Engineer: The target is a DNA-binding protein from Serinicoccus, possibly a single domain of it: MAGPRFLTLTDVADTLNVSLSQVKALVRSGDLPGVKLGGRGVWRVEAAELEAYIQRMYTRTRESLHLGDGP

The starting antibody Fv is: VH: EVQLQQSGPGLVKPSQTLSLTCAISGDSITSHFAVWNWIRQSPSRGLEWLGRTLYQRKWYNDYAVSVKSRITINPDTSKNQFSLQLNSVTPEDTAVYYCARARINILAPIVSLALDVWGQGTMVTVSS VL: QAVVTQPASVSGSPGQSITISCTGTSSDIGENYYVSWYQQHPGKAPKLIIYEDSKRPSGISYRFSGSKSGNTASLTISGLQAEDEANYYCSSSYRKISFGGGTKVTVL

In silico complex, binder last:
């Protein structure tokens, strides 16, 4: 089931098990692409971008642990 | 609050299979970047890491060389649990067995596998 | 498998600082491998007190500090208290987890 297309930074922090301030840093650096919505500059992360980020971190994890290739 | 609750028999006969279960509450066994471990402790060997399982779109297992031929760690997503099976036990397998979680810090420059949550421990004696 | 070595025991008086060393080879302890420290009181499970060489989990006293230089990691307990009497284990967390033999801390 598809969830919302755009996630709050709190949703991202919960998913990645990191602090909200760490998510803000990832968005500022561009490591996790975000978008500003509205005139207040409220940050959101597209679900597809979070999924791509998770996949990159999975690959890094398997390489560091010398595990076999996964999808 | 994440808690790990262990269960299983405390007495196992030599040559049989040691079987323990670790139930997880407050976290999901498929949580991103969680790693689920078994460790044992005896007076003669101290703390000894036995192996781990983790879910990254599929299950991956990694076992200590010393037990690799005898160990199986099985996740059970429907029960939010993971188990330890150690075959062909001898009295040298007598120990307190712990399950433990590591959370991978994806923001660290290298992978971090600190064991941040531990089960209560299960004393297993291998004796006739 | 990493081989990490700790002293068998360290003692100190209340209020003093003590340091426990954890030494390995460059392939076991170095800038590329994190060290964790665990405290274990008799009859209890180990408790994580230091991770990533020097970080404290939430709820761990500032009296506990960790550092790493070359192939040696150190755990320092400042303001030593009776409740600090326990066994302390370091671990190297590269791929497979290895534990030191443990250090018994005695408060005199």
């Amino acid at each position: 089931m598809a969830g919302p297309r755009f996630l709050t930074l709190t949703d991202v922090a919960d998913t990645l098990n990191v602090s909200l301030s760490q998510v803000k840093a990832l968005v500022r650096s561009g490591d996790l692409p975000g978008v500003k919505l509205g005139g207040r500059g409220v940050w959101r992360v597209e679900a597809a971008e979070l999924e791509a980020y998770i996949q990159r971190m999975y690959t890094r994890t398997r390489e560091s642990l010398h595990l076999g290739d996964g999808p | 609050e994440v808690q790990l609750q262990q269960s299983g028999p405390g007495l196992v006969k030599p040559s049989q299979t040691l079987s323990l279960t670790c139930a997880i509450s407050g976290d999901s066994i498929t949580s991103h970047f969680a790693v689920w471990n078994w460790i044992r402790q005896s007076p003669s060997r101290g703390l000894e890491w036995l192996g781990r399982t983790l879910y990254q779109r599929k299950w991956y297992n990694d076992y200590a060389v010393s037990v690799k031929s005898r160990i199986t760690i099985n996740p059970d997503t429907s029960k939010n649990q993971f188990s330890l099976q150690l075959n062909s036990v001898t009295p040298e397998d007598t120990a307190v067995y712990y399950c433990a979680r590591a959370r991978i810090n994806i923001l660290a420059p290298i992978v971090s596998l600190a064991l941040d949550v531990w089960g209560q421990g299960t004393m297993v004696t291998v004796s006739s | 498998q990493a081989v990490v070595t700790q002293p068998a025991s360290v003692s100190g008086s209340p209020g003093q600082s003590i340091t426990i060393s954890c030494t390995g080879t460059s392939s076991d302890i170095g800038e590329n491998y994190y060290v964790s420290w665990y405290q274990q009181h008799p009859g209890k499970a180990p408790k994580l007190i230091i991770y990533e060489d020097s970080k404290r989990p939430s709820g761990i006293s500032y009296r506990f500090s960790g550092s790493k230089s070359g192939n040696t990691a150190s755990l320092t307990i400042s303001g030593l208290q009776a409740e600090d009497e326990a066994n302390y284990y370091c671990s190297s967390s590269y791929r497979k987890i290895s534990f030191g033999g443990g250090t018994k801390v005695t408060v005199l």

Analyst: Every structure and outcome here comes from a computed model of the interface, and none is confirmed by experiment.

Engineer: Numbering each chain sequentially, what does heavy L107F do?

Analyst: It is predicted to be neutral, so the parent stays. In CDR-H3, phenylalanine rests against target V18, Q22 and L26 just as leucine does, although heavy I106 loses target L16. This largely nonpolar patch seems to accept either hydrophobic side chain.

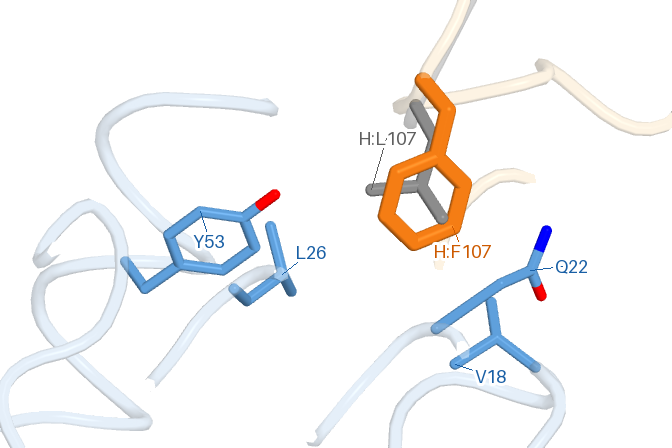
Heavy L107F, with the old side chain gray, the new one orange, and target V18, Q22, L26 and Y53 blue. These views use one predicted model apiece and draw its polar contacts as dashes; the text counts only contacts that most of the models share.

Engineer: What about heavy F33M+R57K+Y60K+I104A?

Analyst: Predicted affinity decreases sharply. In the parent, heavy F33 lies against target I54, M57 and Y58, heavy R57 hydrogen-bonds to target Q55, heavy Y60 meets target R62 and L67, and heavy I104 touches target T61. The variant cannot be placed reliably, so its contacts are unknown, and no single substitution can be blamed.

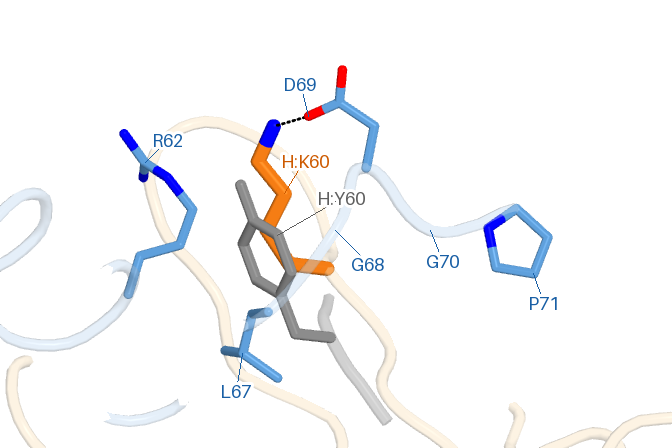
Heavy Y60K beside target R62 and L67 through P71.

Engineer: And heavy F33D alone?

Analyst: That is a large predicted loss, with no dependable model of the complex. The CDR-H1 phenylalanine covers target I54, M57 and Y58. Aspartate probably suits this hydrophobic surface poorly, because burying a charge without a partner is costly.

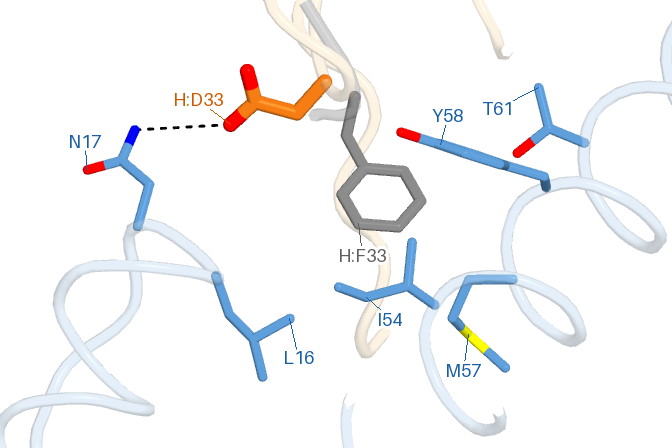
Heavy F33D with nearby target residues, including I54, M57 and Y58.

Engineer: How does heavy F33V+R52Y+Y60L+A108S fare?

Analyst: It is a better predicted binder and becomes the parent. Heavy V33 touches target V18 instead of the phenylalanine's patch. In CDR-H2, heavy Y52 grazes target L65 and L67, where arginine leaned on L65, and heavy L60 retains the tyrosine's contacts with target R62 and L67. Heavy S108 gives up the alanine's backbone hydrogen bond to target R60.

Elsewhere, heavy D27 and S31 gain hydrogen bonds to target N17, heavy H32 reaches target M57, and heavy I106 leaves target L16 and M57. CDR-H1 may be settling more favorably, but the credit belongs to the whole set.

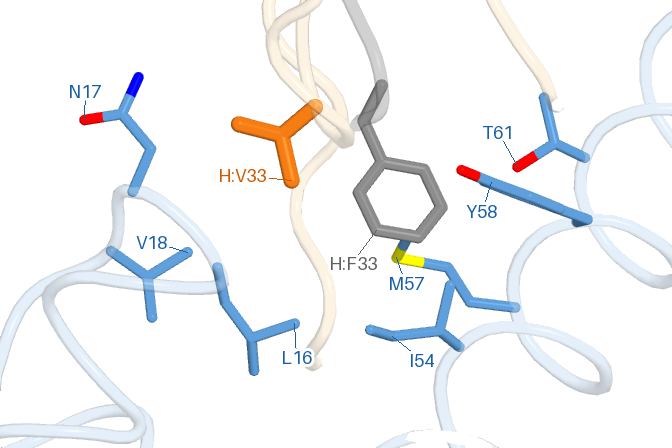
Heavy F33V among target residues including N17, V18, I54, M57 and Y58.

Engineer: What comes of heavy Y55W?

Analyst: A predicted gain, which is carried forward. The CDR-H2 tyrosine has no stable contact, and tryptophan only brushes target Y58. However, heavy Q56 gains a hydrogen bond to the backbone of target Y58, and heavy R57 a salt bridge to target E51. The larger ring may act indirectly by positioning its loop.

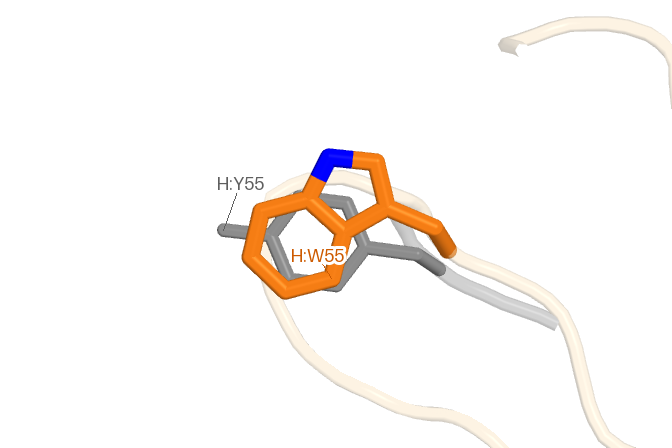
Heavy Y55W, with no target residue near enough to draw.

Engineer: And heavy R57Y, in the same loop?

Analyst: Predicted affinity increases, making this the parent. Arginine pairs with target E51 and lies against Y58. Tyrosine hydrogen-bonds to target E51 instead and packs against E51, I54 and Y58, so it plausibly keeps a polar link while covering more of the helix. Heavy H32 also trades target M57 for I54, and heavy I106 picks up target Q22.

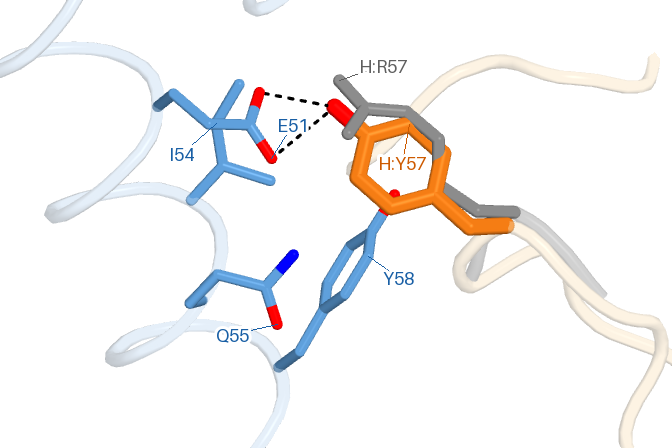
Heavy R57Y beside target E51, I54, Q55 and Y58.

Engineer: What happens with heavy V33Y+W55V+I104Q+I106K?

Analyst: It is predicted to be strongly deleterious, and no reliable arrangement emerges. In the parent, heavy V33 sits against target N17, V18 and M57, heavy W55 skims target Y58, heavy I104 meets target T61, and heavy I106 covers target V18, Q22 and L26. Crowding or added polarity at these sites could contribute, but the effects cannot be separated.

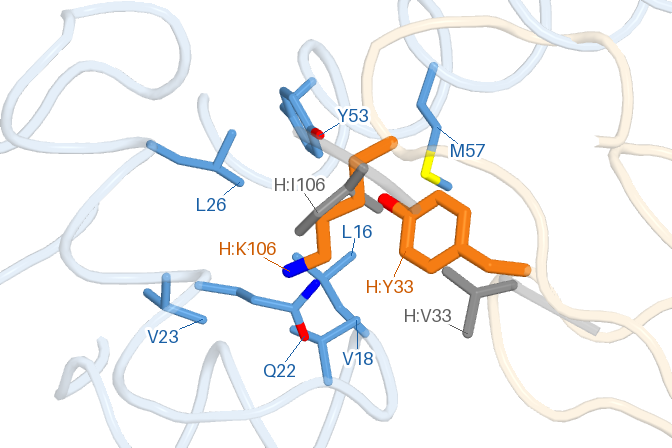
Heavy I106K and V33Y overlaid on the parent's pose, near target V18, Q22, L26 and M57.

Engineer: How about heavy Y52R+L107F with light Y33Q+R95Y?

Analyst: That is a poorer predicted binder. Heavy R52 keeps target L65 but lacks the tyrosine's contact with L67. Heavy F107 still meets target Q22, A25 and L26, light Y95 still meets target H66, and light position 33 has no lasting contact either way. Heavy H32 gains target T15, while heavy V33, Y57 and I106 lose target V18, I54 and Q22, respectively. This scattered loosening may explain the decline.

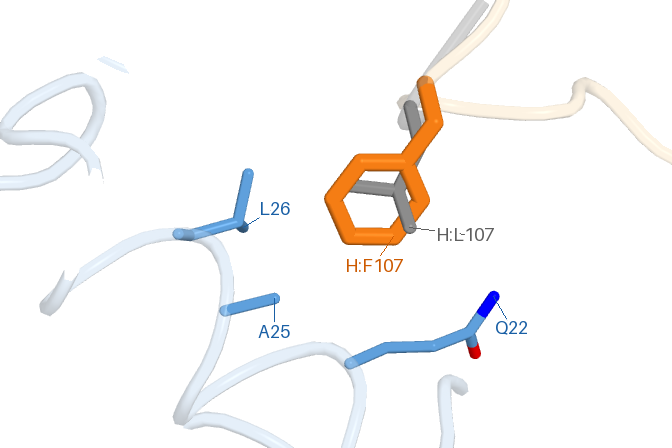
Heavy L107F beside target Q22, A25 and L26.

Engineer: What does heavy V33I do?

Analyst: It is predicted to be harmless but no improvement, so valine stays. Both touch target N17, V18 and M57, although heavy I106 loses target Q22 in the variant. The site apparently accommodates either branched aliphatic residue.

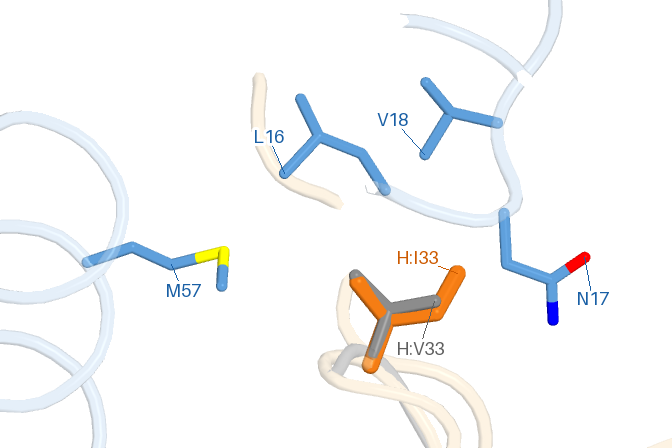
Heavy V33I beside target L16, N17, V18 and M57.

Engineer: And heavy Y52W?

Analyst: Predicted affinity decreases greatly. Tyrosine rests on target L65 and L67, whereas tryptophan holds no consistent contact, and heavy I104 also comes away from target T61. The bulkier ring may not fit the space that tyrosine occupies.

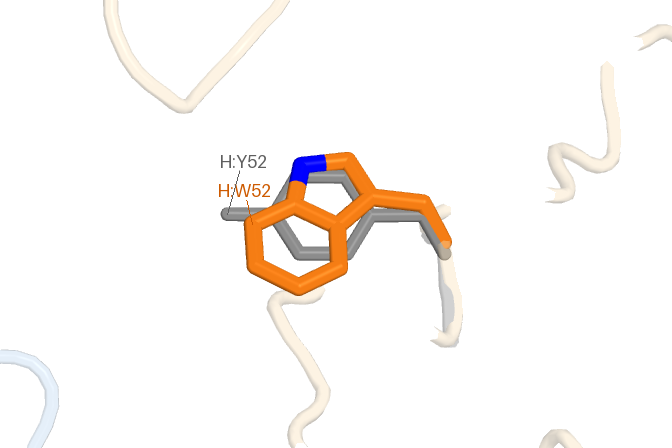
Heavy Y52W, with the parent overlaid on the variant's pose and no target residue near enough to draw.

Engineer: What about heavy L60Y, restoring the starting residue?

Analyst: The predicted loss is large. Either side chain touches target R62, but with tyrosine, heavy Q56 loses its hydrogen bond to the target Y58 backbone and heavy I106 loses target Q22. In this parent, the extra bulk may disturb how the loops sit.

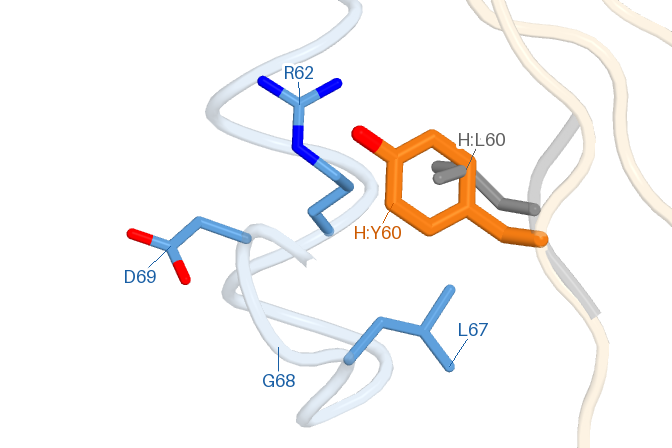
Heavy L60Y beside target R62, L67, G68 and D69.

Engineer: How does heavy S31Y+R103Q+I104V+I106V fare?

Analyst: It is a much poorer predicted binder. Heavy Y31 exchanges the serine's hydrogen bond to target N17 for one to the D14 backbone, and touches target T15. Heavy Q103 bonds to target N17, where arginine bonded to that residue's backbone. Heavy V104 shifts from target T61 to M57. Heavy V106 moves from target V18, Q22 and L26 to L16, Y53 and M57, with a backbone hydrogen bond to target R60.

Other contacts form too, but heavy D27 and V33 lose target N17, and heavy H32 loses target Y58. The new contacts apparently do not compensate for the old.

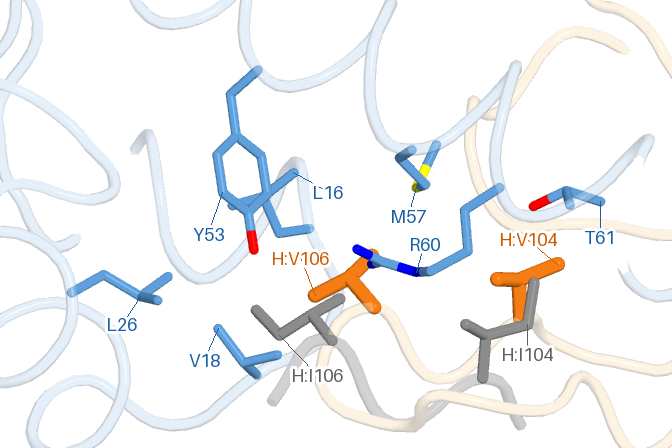
Heavy I106V and I104V among target residues including L16, Y53, M57, R60 and T61.

Engineer: And heavy L60I+I104Q+I106R+V111Q?

Analyst: This is predicted to be very harmful, and its binding geometry is uncertain. Besides altering heavy L60 next to target R62, it makes the aliphatic heavy I104, I106 and V111 polar or charged. The parent's V111 nestles against target T61, S64 and L65, with a backbone hydrogen bond to S64. Lost hydrophobic packing in CDR-H3 is a plausible cause.

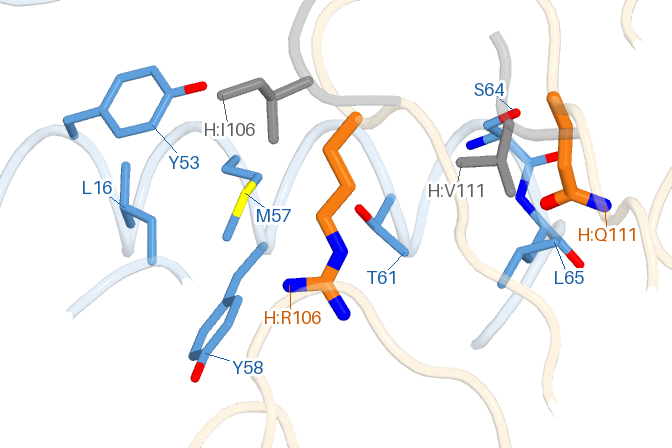
Heavy I106R and V111Q overlaid on the parent's pose, near target L16, M57, T61, S64 and L65.

Engineer: What comes of heavy L60F?

Analyst: A predicted loss, though milder than with tyrosine. Phenylalanine touches target R62 as leucine does, so the contacts do not explain it. Taken together, the two substitutions suggest that this site prefers leucine to an aromatic ring.

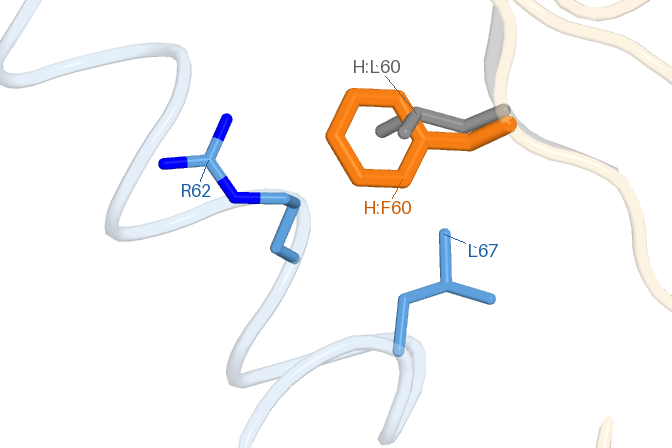
Heavy L60F beside target R62 and L67.

Engineer: What about heavy I104A alone?

Analyst: Predicted affinity decreases steeply, and the complex has no trustworthy placement. Isoleucine presses against target T61. Since alanine is also nonpolar, size probably matters here, either to fill that space or to support CDR-H3.

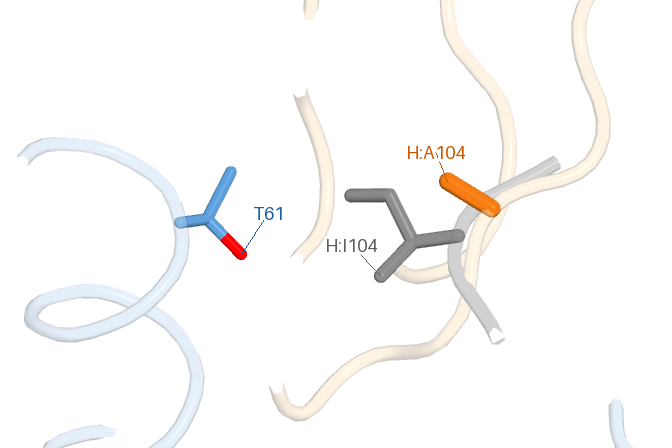
Heavy I104A overlaid on the parent's pose, beside target T61.

Engineer: And heavy Q56Y?

Analyst: It is predicted to be highly deleterious. Glutamine lies along target Y58 and hydrogen-bonds to both its backbone and target R62. A rigid ring probably cannot reproduce the amide's bridging, although the variant's structure is too uncertain to show this.

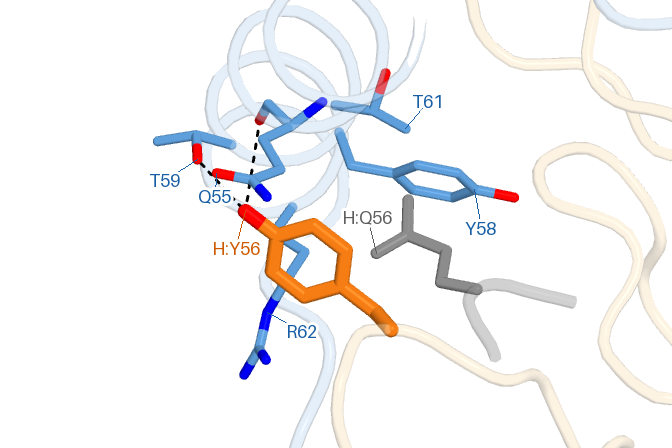
Heavy Q56Y beside target Q55, Y58, T59, T61 and R62.

Engineer: How about heavy Y57S+R103G+I104D with light R95E?

Analyst: That gives a large predicted loss and no clear binding mode. It replaces the heavy Y57 ring on target E51, I54 and Y58, heavy R103 at the target N17 backbone, heavy I104 on target T61, and light R95 on target H66. Reduced packing and a more negative charge could both contribute.

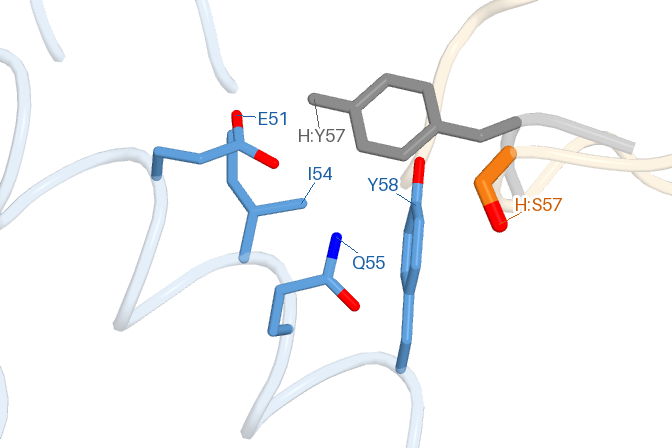
Heavy Y57S overlaid on the parent's pose, beside target E51, I54, Q55 and Y58.

Engineer: What does heavy S31Y do alone?

Analyst: It makes a far poorer predicted binder. Tyrosine again bonds to the target D14 backbone instead of N17. Heavy D27, H32 and V33 lose contacts with target N17, Y58 and V18, respectively, while heavy R103 gains a bond to target N17 and heavy I106 gains target L16 and M57. A small serine seems to let CDR-H1 sit closely around target N17.

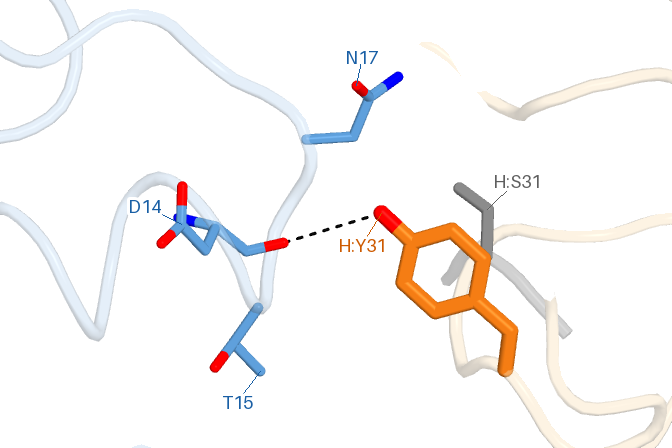
Heavy S31Y beside target D14, T15 and N17.

Engineer: Which design is best overall?

Analyst: The one carrying heavy F33V+R52Y+Y55W+R57Y+Y60L+A108S, a far better predicted binder than the start, with a confidently modelled interface: VH: EVQLQQSGPGLVKPSQTLSLTCAISGDSITSHVAVWNWIRQSPSRGLEWLGYTLWQYKWLNDYAVSVKSRITINPDTSKNQFSLQLNSVTPEDTAVYYCARARINILSPIVSLALDVWGQGTMVTVSS VL: QAVVTQPASVSGSPGQSITISCTGTSSDIGENYYVSWYQQHPGKAPKLIIYEDSKRPSGISYRFSGSKSGNTASLTISGLQAEDEANYYCSSSYRKISFGGGTKVTVL

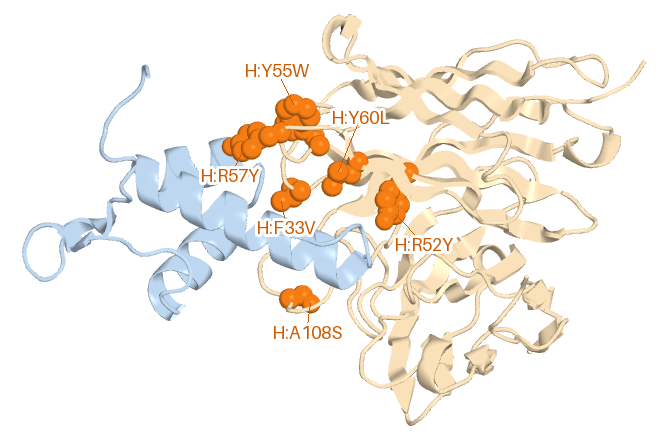
The whole final complex, with the target pale blue, the binder pale orange, and side chains that differ from the start as orange spheres.

Engineer: What does this target want from a binder?

Analyst: The predictions favor hydrophobic packing along its helices, supported by hydrogen bonds and supplied mostly by the heavy chain. In CDR-H3, that means isoleucine at heavy 104 against target T61, and leucine or phenylalanine at heavy 107 near target Q22 and L26. Heavy I106 and V111 extend the packing, though neither is varied alone.

In CDR-H1, they favor a small polar heavy S31, which joins heavy D27 at target N17, and valine or isoleucine at heavy 33 against target V18 and M57. In CDR-H2, they favor heavy Y52 on target L65 and L67, the heavy Q56 amide between target Y58 and R62, the heavy Y57 ring across target E51, I54 and Y58, and heavy L60 beside target R62. Heavy W55 probably helps indirectly.

They disfavor aspartate at heavy 33, tyrosine at heavy 31 or 56, tryptophan at heavy 52, aromatic rings at heavy 60, alanine at heavy 104, and combinations that make the aliphatic residues of CDR-H3 polar or charged.